# Mutating a minibinder against an AtuA-like ferredoxin-fold protein

The target is an AtuA-like ferredoxin-fold domain-containing protein from Ignavibacteria.

Target sequence: MKKIKLIEFTHARSGDKGDAANVGVIAFTRQGYTIIDKYLTVDRVKQYFDGICLGDVIRYELPNLNALNFILNNTLGGGGTVSTKLDAQGKTLASAILGLEIEIEDKELNLLTLESPEHD

Starting minibinder, 91 residues: PTAAERMRALDRYKAVMISPEGEEVLLVAEKIGKLRHRLTVTRGRRVLVELIRVNLPPERQTDPDAFERDLNRQMLAVVVDNHDEIMAPDN

The site spans a face of the target's strands, with nonpolar Ile26, Leu62 and Ile71, aromatic Tyr60, and polar Arg13 and Asn22, plus a helical turn carrying Asn64 and Leu65. The binder meets it with its second helix and first strand.

All structures and outcomes here are computational predictions, not measurements. Every mutation is in the binder, and each trial starts from, and is compared with, the best design so far.

## Trial 1: V80E

Problem: Val80, in the binder's second helix, rests against target Arg13 and Ser14, while its backbone hydrogen-bonds to target Asn22. What does a glutamate do here?

Solution: Computed binding goes down sharply, and Val80 stays. Glu80 forms a salt bridge with target Arg13, but the backbone bond shifts from target Asn22 to Lys17 and neighbouring contacts rearrange. The charge pair probably cannot repay the cost of fitting a long, charged side chain into a snug spot.

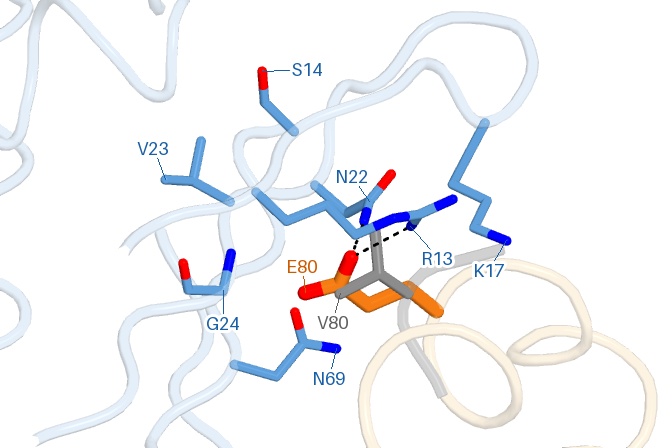
V80E near target Arg13, Lys17 and Asn22, with the old side chain gray, the new one orange and target residues blue. Only one of the repeated predictions is pictured each time, with dashes for its possible hydrogen bonds; the description keeps to bonds found in a majority of the models.

## Trial 2: P20F

Problem: Pro20, in a binder loop, grazes target Tyr60. How does an aromatic ring fare in its place?

Solution: The mutation is predicted to be strongly deleterious and is dropped. The binder has no reliable placement, so contacts cannot explain the result. Proline's rigidity may shape the loop, or phenylalanine may be too large.

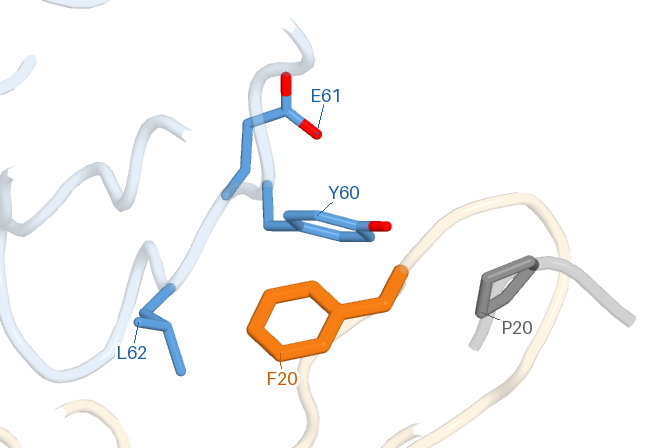
P20F, laid onto the earlier design's pose, near target Tyr60, Glu61 and Leu62.

## Trial 3: V79S, D81Y and N82D

Problem: In the binder's second helix, Val79 touches target Leu62 and Asn69, Asp81 forms a salt bridge with target Arg13, and Asn82 has no lasting contact. What follows when all three change?

Solution: Computed binding goes far down, and none is kept. No dependable bound arrangement emerges. Losing a nonpolar contact and a charge pair could both hurt, but their effects cannot be separated.

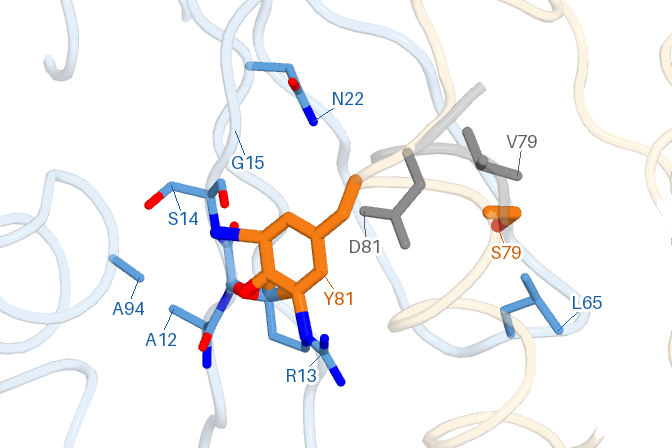
D81Y and V79S with target Arg13, Ser14, Asn22 and Leu65.

## Trial 4: I18Y, L51E and R73A

Problem: The binder's Ile18, on the first strand, brushes target Tyr60. Its Leu51, on the fourth strand, makes no consistent contact, and its helical Arg73 lies against target His11 and Ile26. Which way does this combination go?

Solution: It is predicted to be beneficial and becomes the best design so far. Tyr18 lightly touches target Tyr60 and Glu61, Glu51 stays out of contact, and Ala73 only just reaches target Ile26. These sparse contacts do not explain the gain, and no single mutation can claim it.

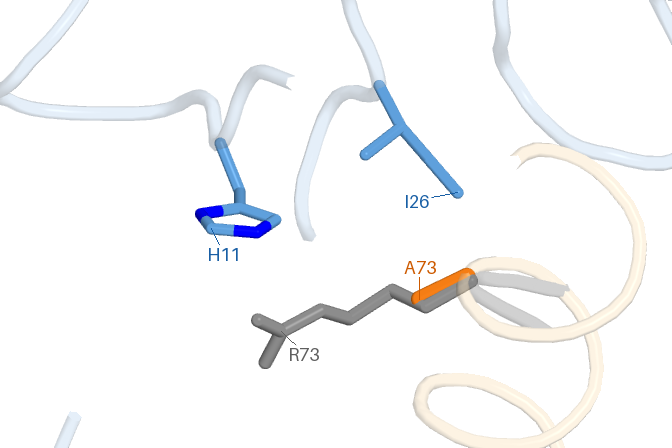
R73A beside target His11 and Ile26.

## Trial 5: Y18D, N72R and V80F

Problem: Binder Tyr18 skims target Tyr60 and Glu61, binder Asn72 meets target Leu65, and binder Val80 sits against target Arg13 and Ser14. What comes of adding two charges and a ring?

Solution: The set is predicted to be highly deleterious and is discarded. The complex is too uncertain to read. Crowding by Phe80 is plausible, although either new charge could contribute.

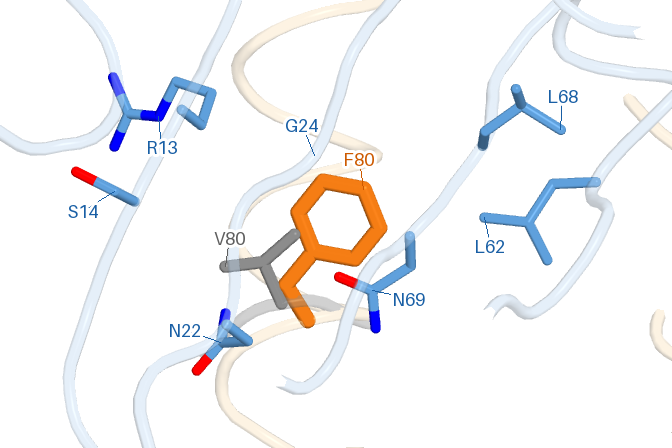
V80F among target Arg13, Ser14, Asn22 and Gly24.

## Trial 6: V80T

Problem: Binder Val80 still nestles against target Arg13 and Ser14. Threonine has nearly the same shape, with a hydroxyl replacing a methyl. Does the difference matter?

Solution: Computed binding goes down steeply, so valine remains. Thr80 keeps the backbone hydrogen bond to target Asn22 but loses the close fit against target Arg13 and Ser14. Together with V80E, this suggests that the position needs a nonpolar side chain, even among polar neighbours.

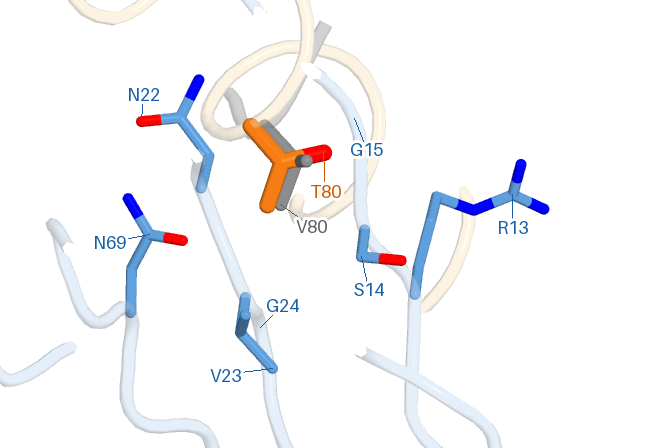
V80T near target Arg13, Ser14 and Asn22.

## Trial 7: N72F

Problem: Asn72, in the binder's second helix, leans on target Leu65. What happens with phenylalanine there?

Solution: Computed binding goes up, and N72F is carried forward. Phe72 touches the same leucine, and binder Tyr13 now also rests against target Asn64. A longer side chain with more hydrocarbon surface probably covers the leucine better than a short amide does.

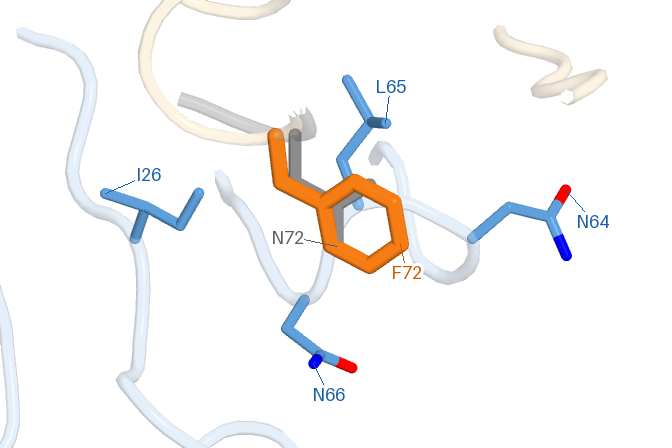
N72F with target Ile26, Asn64 and Leu65.

## Trial 8: K14E, A73R and H83F

Problem: On the binder's first strand, Lys14 grazes target Asn64. On its second helix, Ala73 brushes target Ile26, and His83 contacts target Tyr60 and Ile71. What results from reversing a charge, restoring the arginine and exchanging the ring?

Solution: The trio is predicted to be beneficial, and all three are kept. Glu14 remains peripheral, Arg73 regains target His11 and Ile26, and Phe83 reaches target Asn22 as well as Tyr60 and Ile71. Binder Tyr18 gains a backbone hydrogen bond to target Glu61, while binder Val16 loses one to target Asn64. Phenylalanine plausibly suits its largely nonpolar surroundings, but the credit belongs to the set.

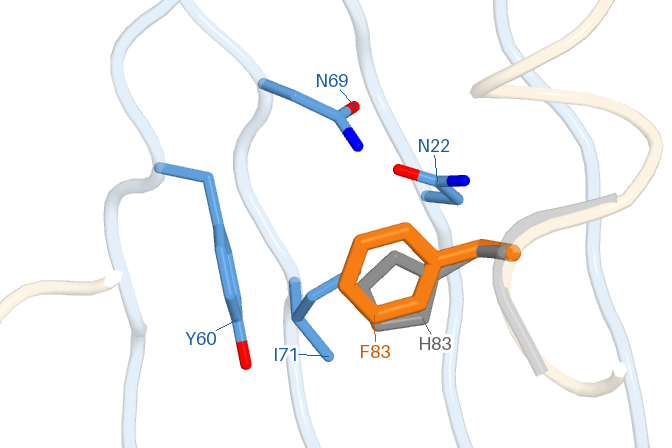
H83F among target Asn22, Tyr60 and Ile71.

## Trial 9: L27Q

Problem: Leu27, on the binder's second strand, makes glancing contact with target Leu62 and Leu65. How does a polar amide compare?

Solution: It is predicted to be neutral, and Leu27 stays. Gln27 touches the same leucines just as lightly, and binder Leu76 picks up target Leu62. The position seems too marginal for this exchange to count.

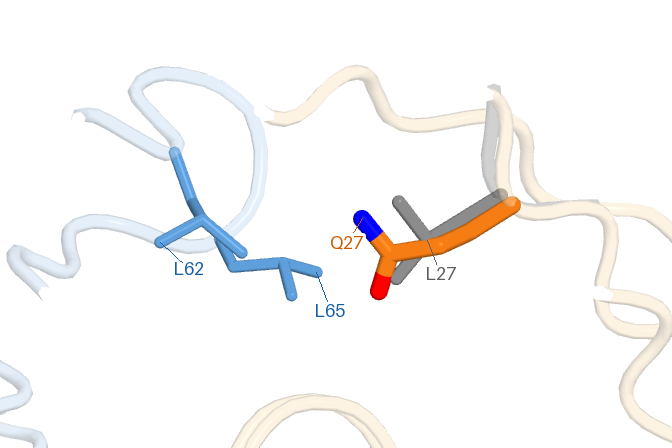
L27Q near target Leu62 and Leu65.

## Trial 10: Y13F, M17Y and R60F

Problem: On the binder's first strand, Tyr13 hydrogen-bonds to the backbone of target Asn64 and touches target Leu65, while Met17 lies against target Tyr60 and Leu62. The binder's loop residue Arg60 forms a salt bridge with target Asp120. What do these aromatic replacements do?

Solution: Computed binding goes down a long way, and the set is rejected. Phe13 stays in contact but lacks the hydrogen-bonding hydroxyl, and Phe60 gives up the salt bridge. Tyr17 adds a hydrogen bond to target Asn69. The lost polar interactions may outweigh that addition, or the bulkier Tyr17 may itself be costly.

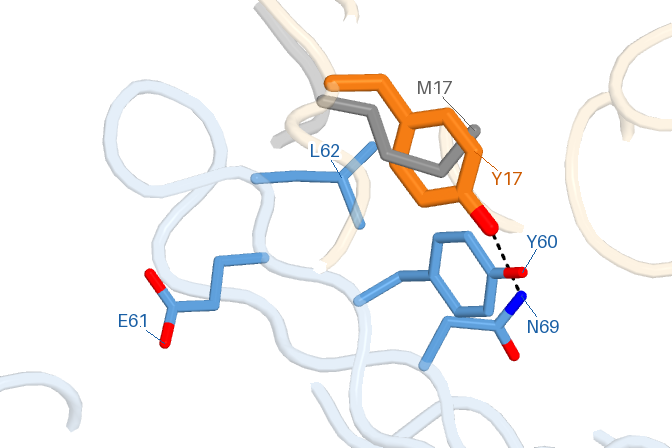
M17Y with target Tyr60, Leu62 and Asn69.

## Trial 11: A15Y

Problem: Ala15, on the binder's first strand, sits against target Asn64 and Leu65. What is the effect of a much larger side chain?

Solution: A15Y is predicted to be strongly deleterious, so alanine stays. Tyr15 additionally reaches target Leu62, but binder Tyr13 loses its close fit with target Asn64 and Leu65, and binder Met17 loses target Tyr60. The ring probably wedges its neighbours away from the surface.

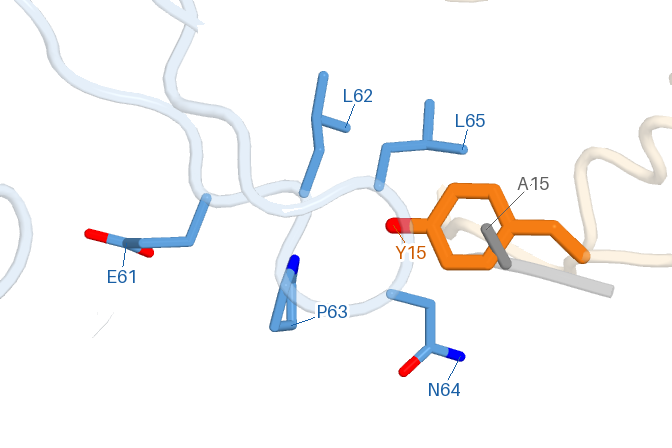
A15Y beside target Leu62, Asn64 and Leu65.

## Trial 12: A77Y

Problem: Ala77, in the binder's second helix, touches target Arg13. How does the same substitution play out here?

Solution: Computed binding is essentially unchanged, and Ala77 is retained. Tyr77 meets the same arginine and finds no new partner. There seems to be room for a ring, but little for it to gain.

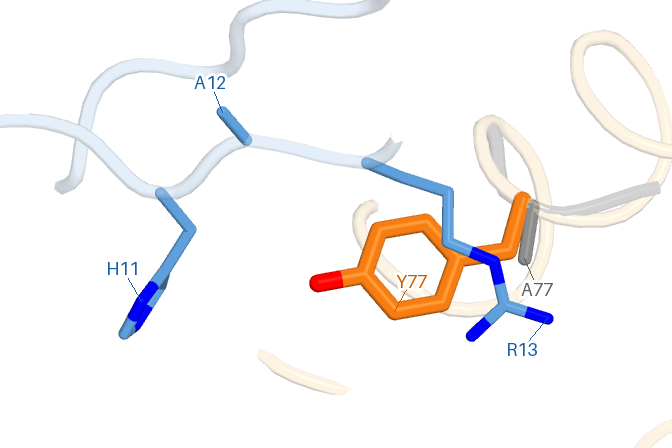
A77Y near target His11, Ala12 and Arg13.

## Trial 13: F72K

Problem: Binder Phe72 covers target Leu65. What if it becomes a flexible, charged lysine?

Solution: The change is predicted to be neutral, and Phe72 stays. Lys72 still lies against the leucine, though binder Tyr13 fits less closely against target Asn64 and Leu65. Lysine's hydrocarbon stem can probably stand in for the ring, so aromaticity appears unnecessary.

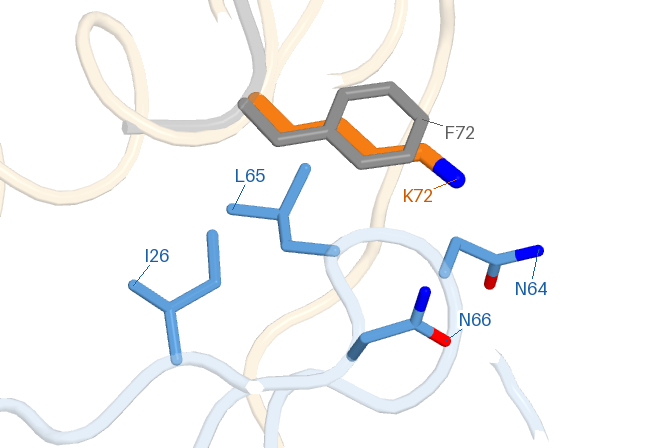
F72K with target Ile26, Asn64 and Leu65.

## Trial 14: V16K, R60M and F83L

Problem: Binder Val16, on the first strand, skims target Glu61 through Asn64. Binder Arg60 pairs with target Asp120, and binder Phe83 contacts target Asn22, Tyr60 and Ile71. Where do these mutations lead?

Solution: Computed binding goes down, and none is adopted. Lys16 remains a glancing contact, Met60 loses the salt bridge, and Leu83 keeps the ring's partners. The missing charge pair or leucine's smaller surface could be responsible, but neither is isolated.

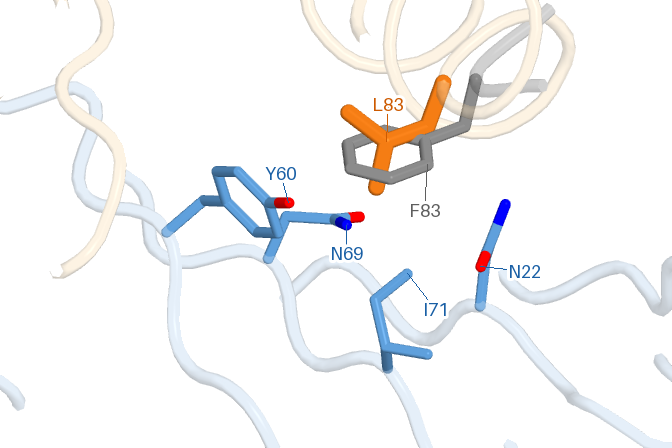
F83L among target Asn22, Tyr60 and Ile71.

## Trial 15: F72I, A77V and D81N

Problem: Along the binder's second helix, Phe72 meets target Leu65, Ala77 touches target Arg13, and Asp81 forms a salt bridge with that arginine. How do two branched side chains and an amide fare?

Solution: Together they are predicted to be severely deleterious and are set aside. There is no trustworthy bound structure to inspect. Asparagine removes a charge, and beta-branched residues tend to suit helices poorly, so either effect may contribute.

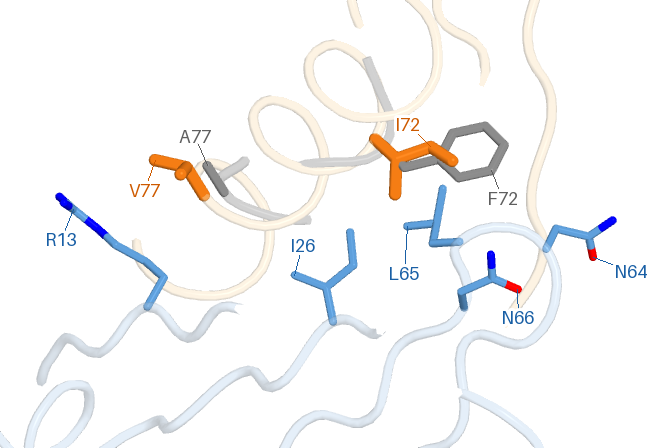
F72I and A77V with target Arg13, Ile26 and Leu65.

## Trial 16: A15Y, R60D and R69L

Problem: Binder Ala15 adjoins target Asn64 and Leu65, binder Arg60 pairs with target Asp120, and the binder's helical Arg69 rests on target Phe28 and Pro117. What happens when they change together?

Solution: Computed binding goes down heavily, and the set is dropped. The binder's placement is uncertain. A15Y was costly alone and may suffice to explain this, while Asp60 could also repel target Asp120. The effect of R69L remains unknown.

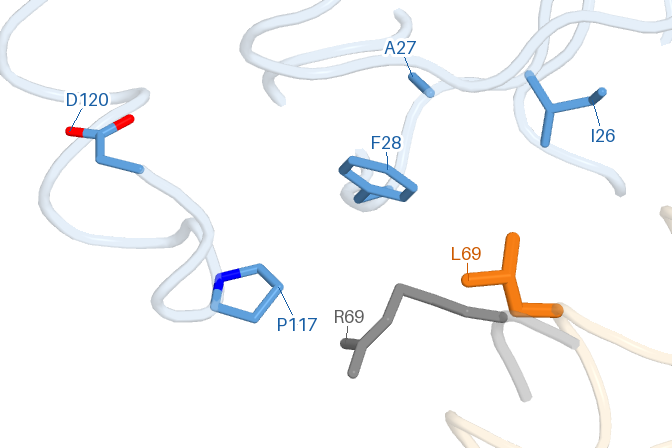
R69L near target Phe28, Pro117 and Asp120.

## Trial 17: Y18F

Problem: Binder Tyr18 lies against target Pro63 and shares a backbone hydrogen bond with target Glu61. What does removing its hydroxyl do?

Solution: The mutation is predicted to be neutral, and Tyr18 stays. Phe18 preserves both interactions, which suggests that the hydroxyl contributes little.

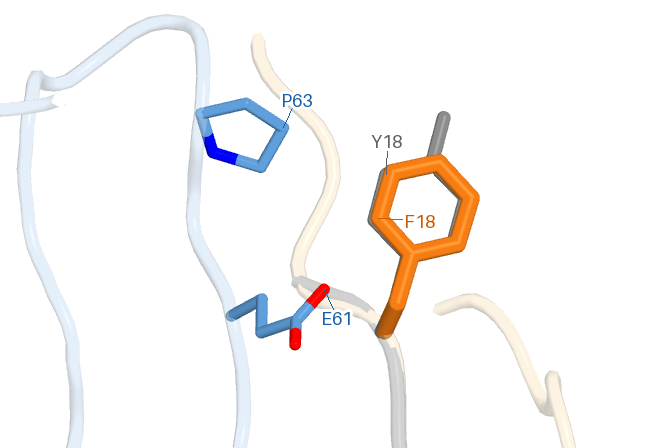
Y18F beside target Glu61 and Pro63.

## The resulting design

The best design overall comes from trial 8 and carries K14E, I18Y, L51E, N72F and H83F, with Arg73 restored. Its computed binding is far better than that of the start, and its interface is predicted with confidence.

Final sequence: PTAAERMRALDRYEAVMYSPEGEEVLLVAEKIGKLRHRLTVTRGRRVLVEEIRVNLPPERQTDPDAFERDLFRQMLAVVVDNFDEIMAPDN

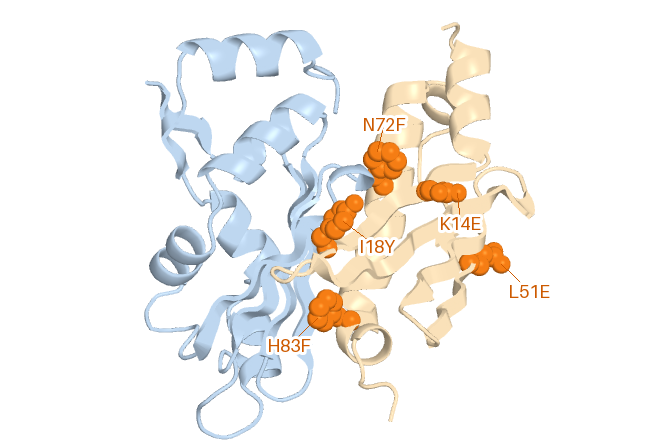
The whole final complex, with the target pale blue, the binder pale orange and side chains that differ from the start as orange spheres.

## What this target wants from a binder

The predictions favor a helix that lays nonpolar side chains across the target's strands. The clearest preference is for compact, nonpolar Val80 against target Arg13, Ser14 and Asn22. Binder position 72 appears to need enough hydrocarbon to cover target Leu65, from phenylalanine or lysine. Binder Phe83 fits against target Tyr60 and Ile71, though it is never tested alone. Binder Met75, Leu76 and Met87 complete this face but are not varied.

Alongside the helix, the predictions favor a close-lying binder strand, with small Ala15 against target Asn64 and Leu65, either tyrosine or phenylalanine at position 18 beside target Pro63, and Pro20 in the following loop. They also appear to favor keeping binder Tyr13's hydrogen bond to target Asn64 and the salt bridges from binder Asp81 and Arg60 to target Arg13 and Asp120, respectively, although that evidence comes only from combined mutations.

The changes most clearly to avoid are polar or charged side chains at binder position 80 and bulky rings in place of binder Ala15 or Pro20, each of which sharply lowers computed binding on its own.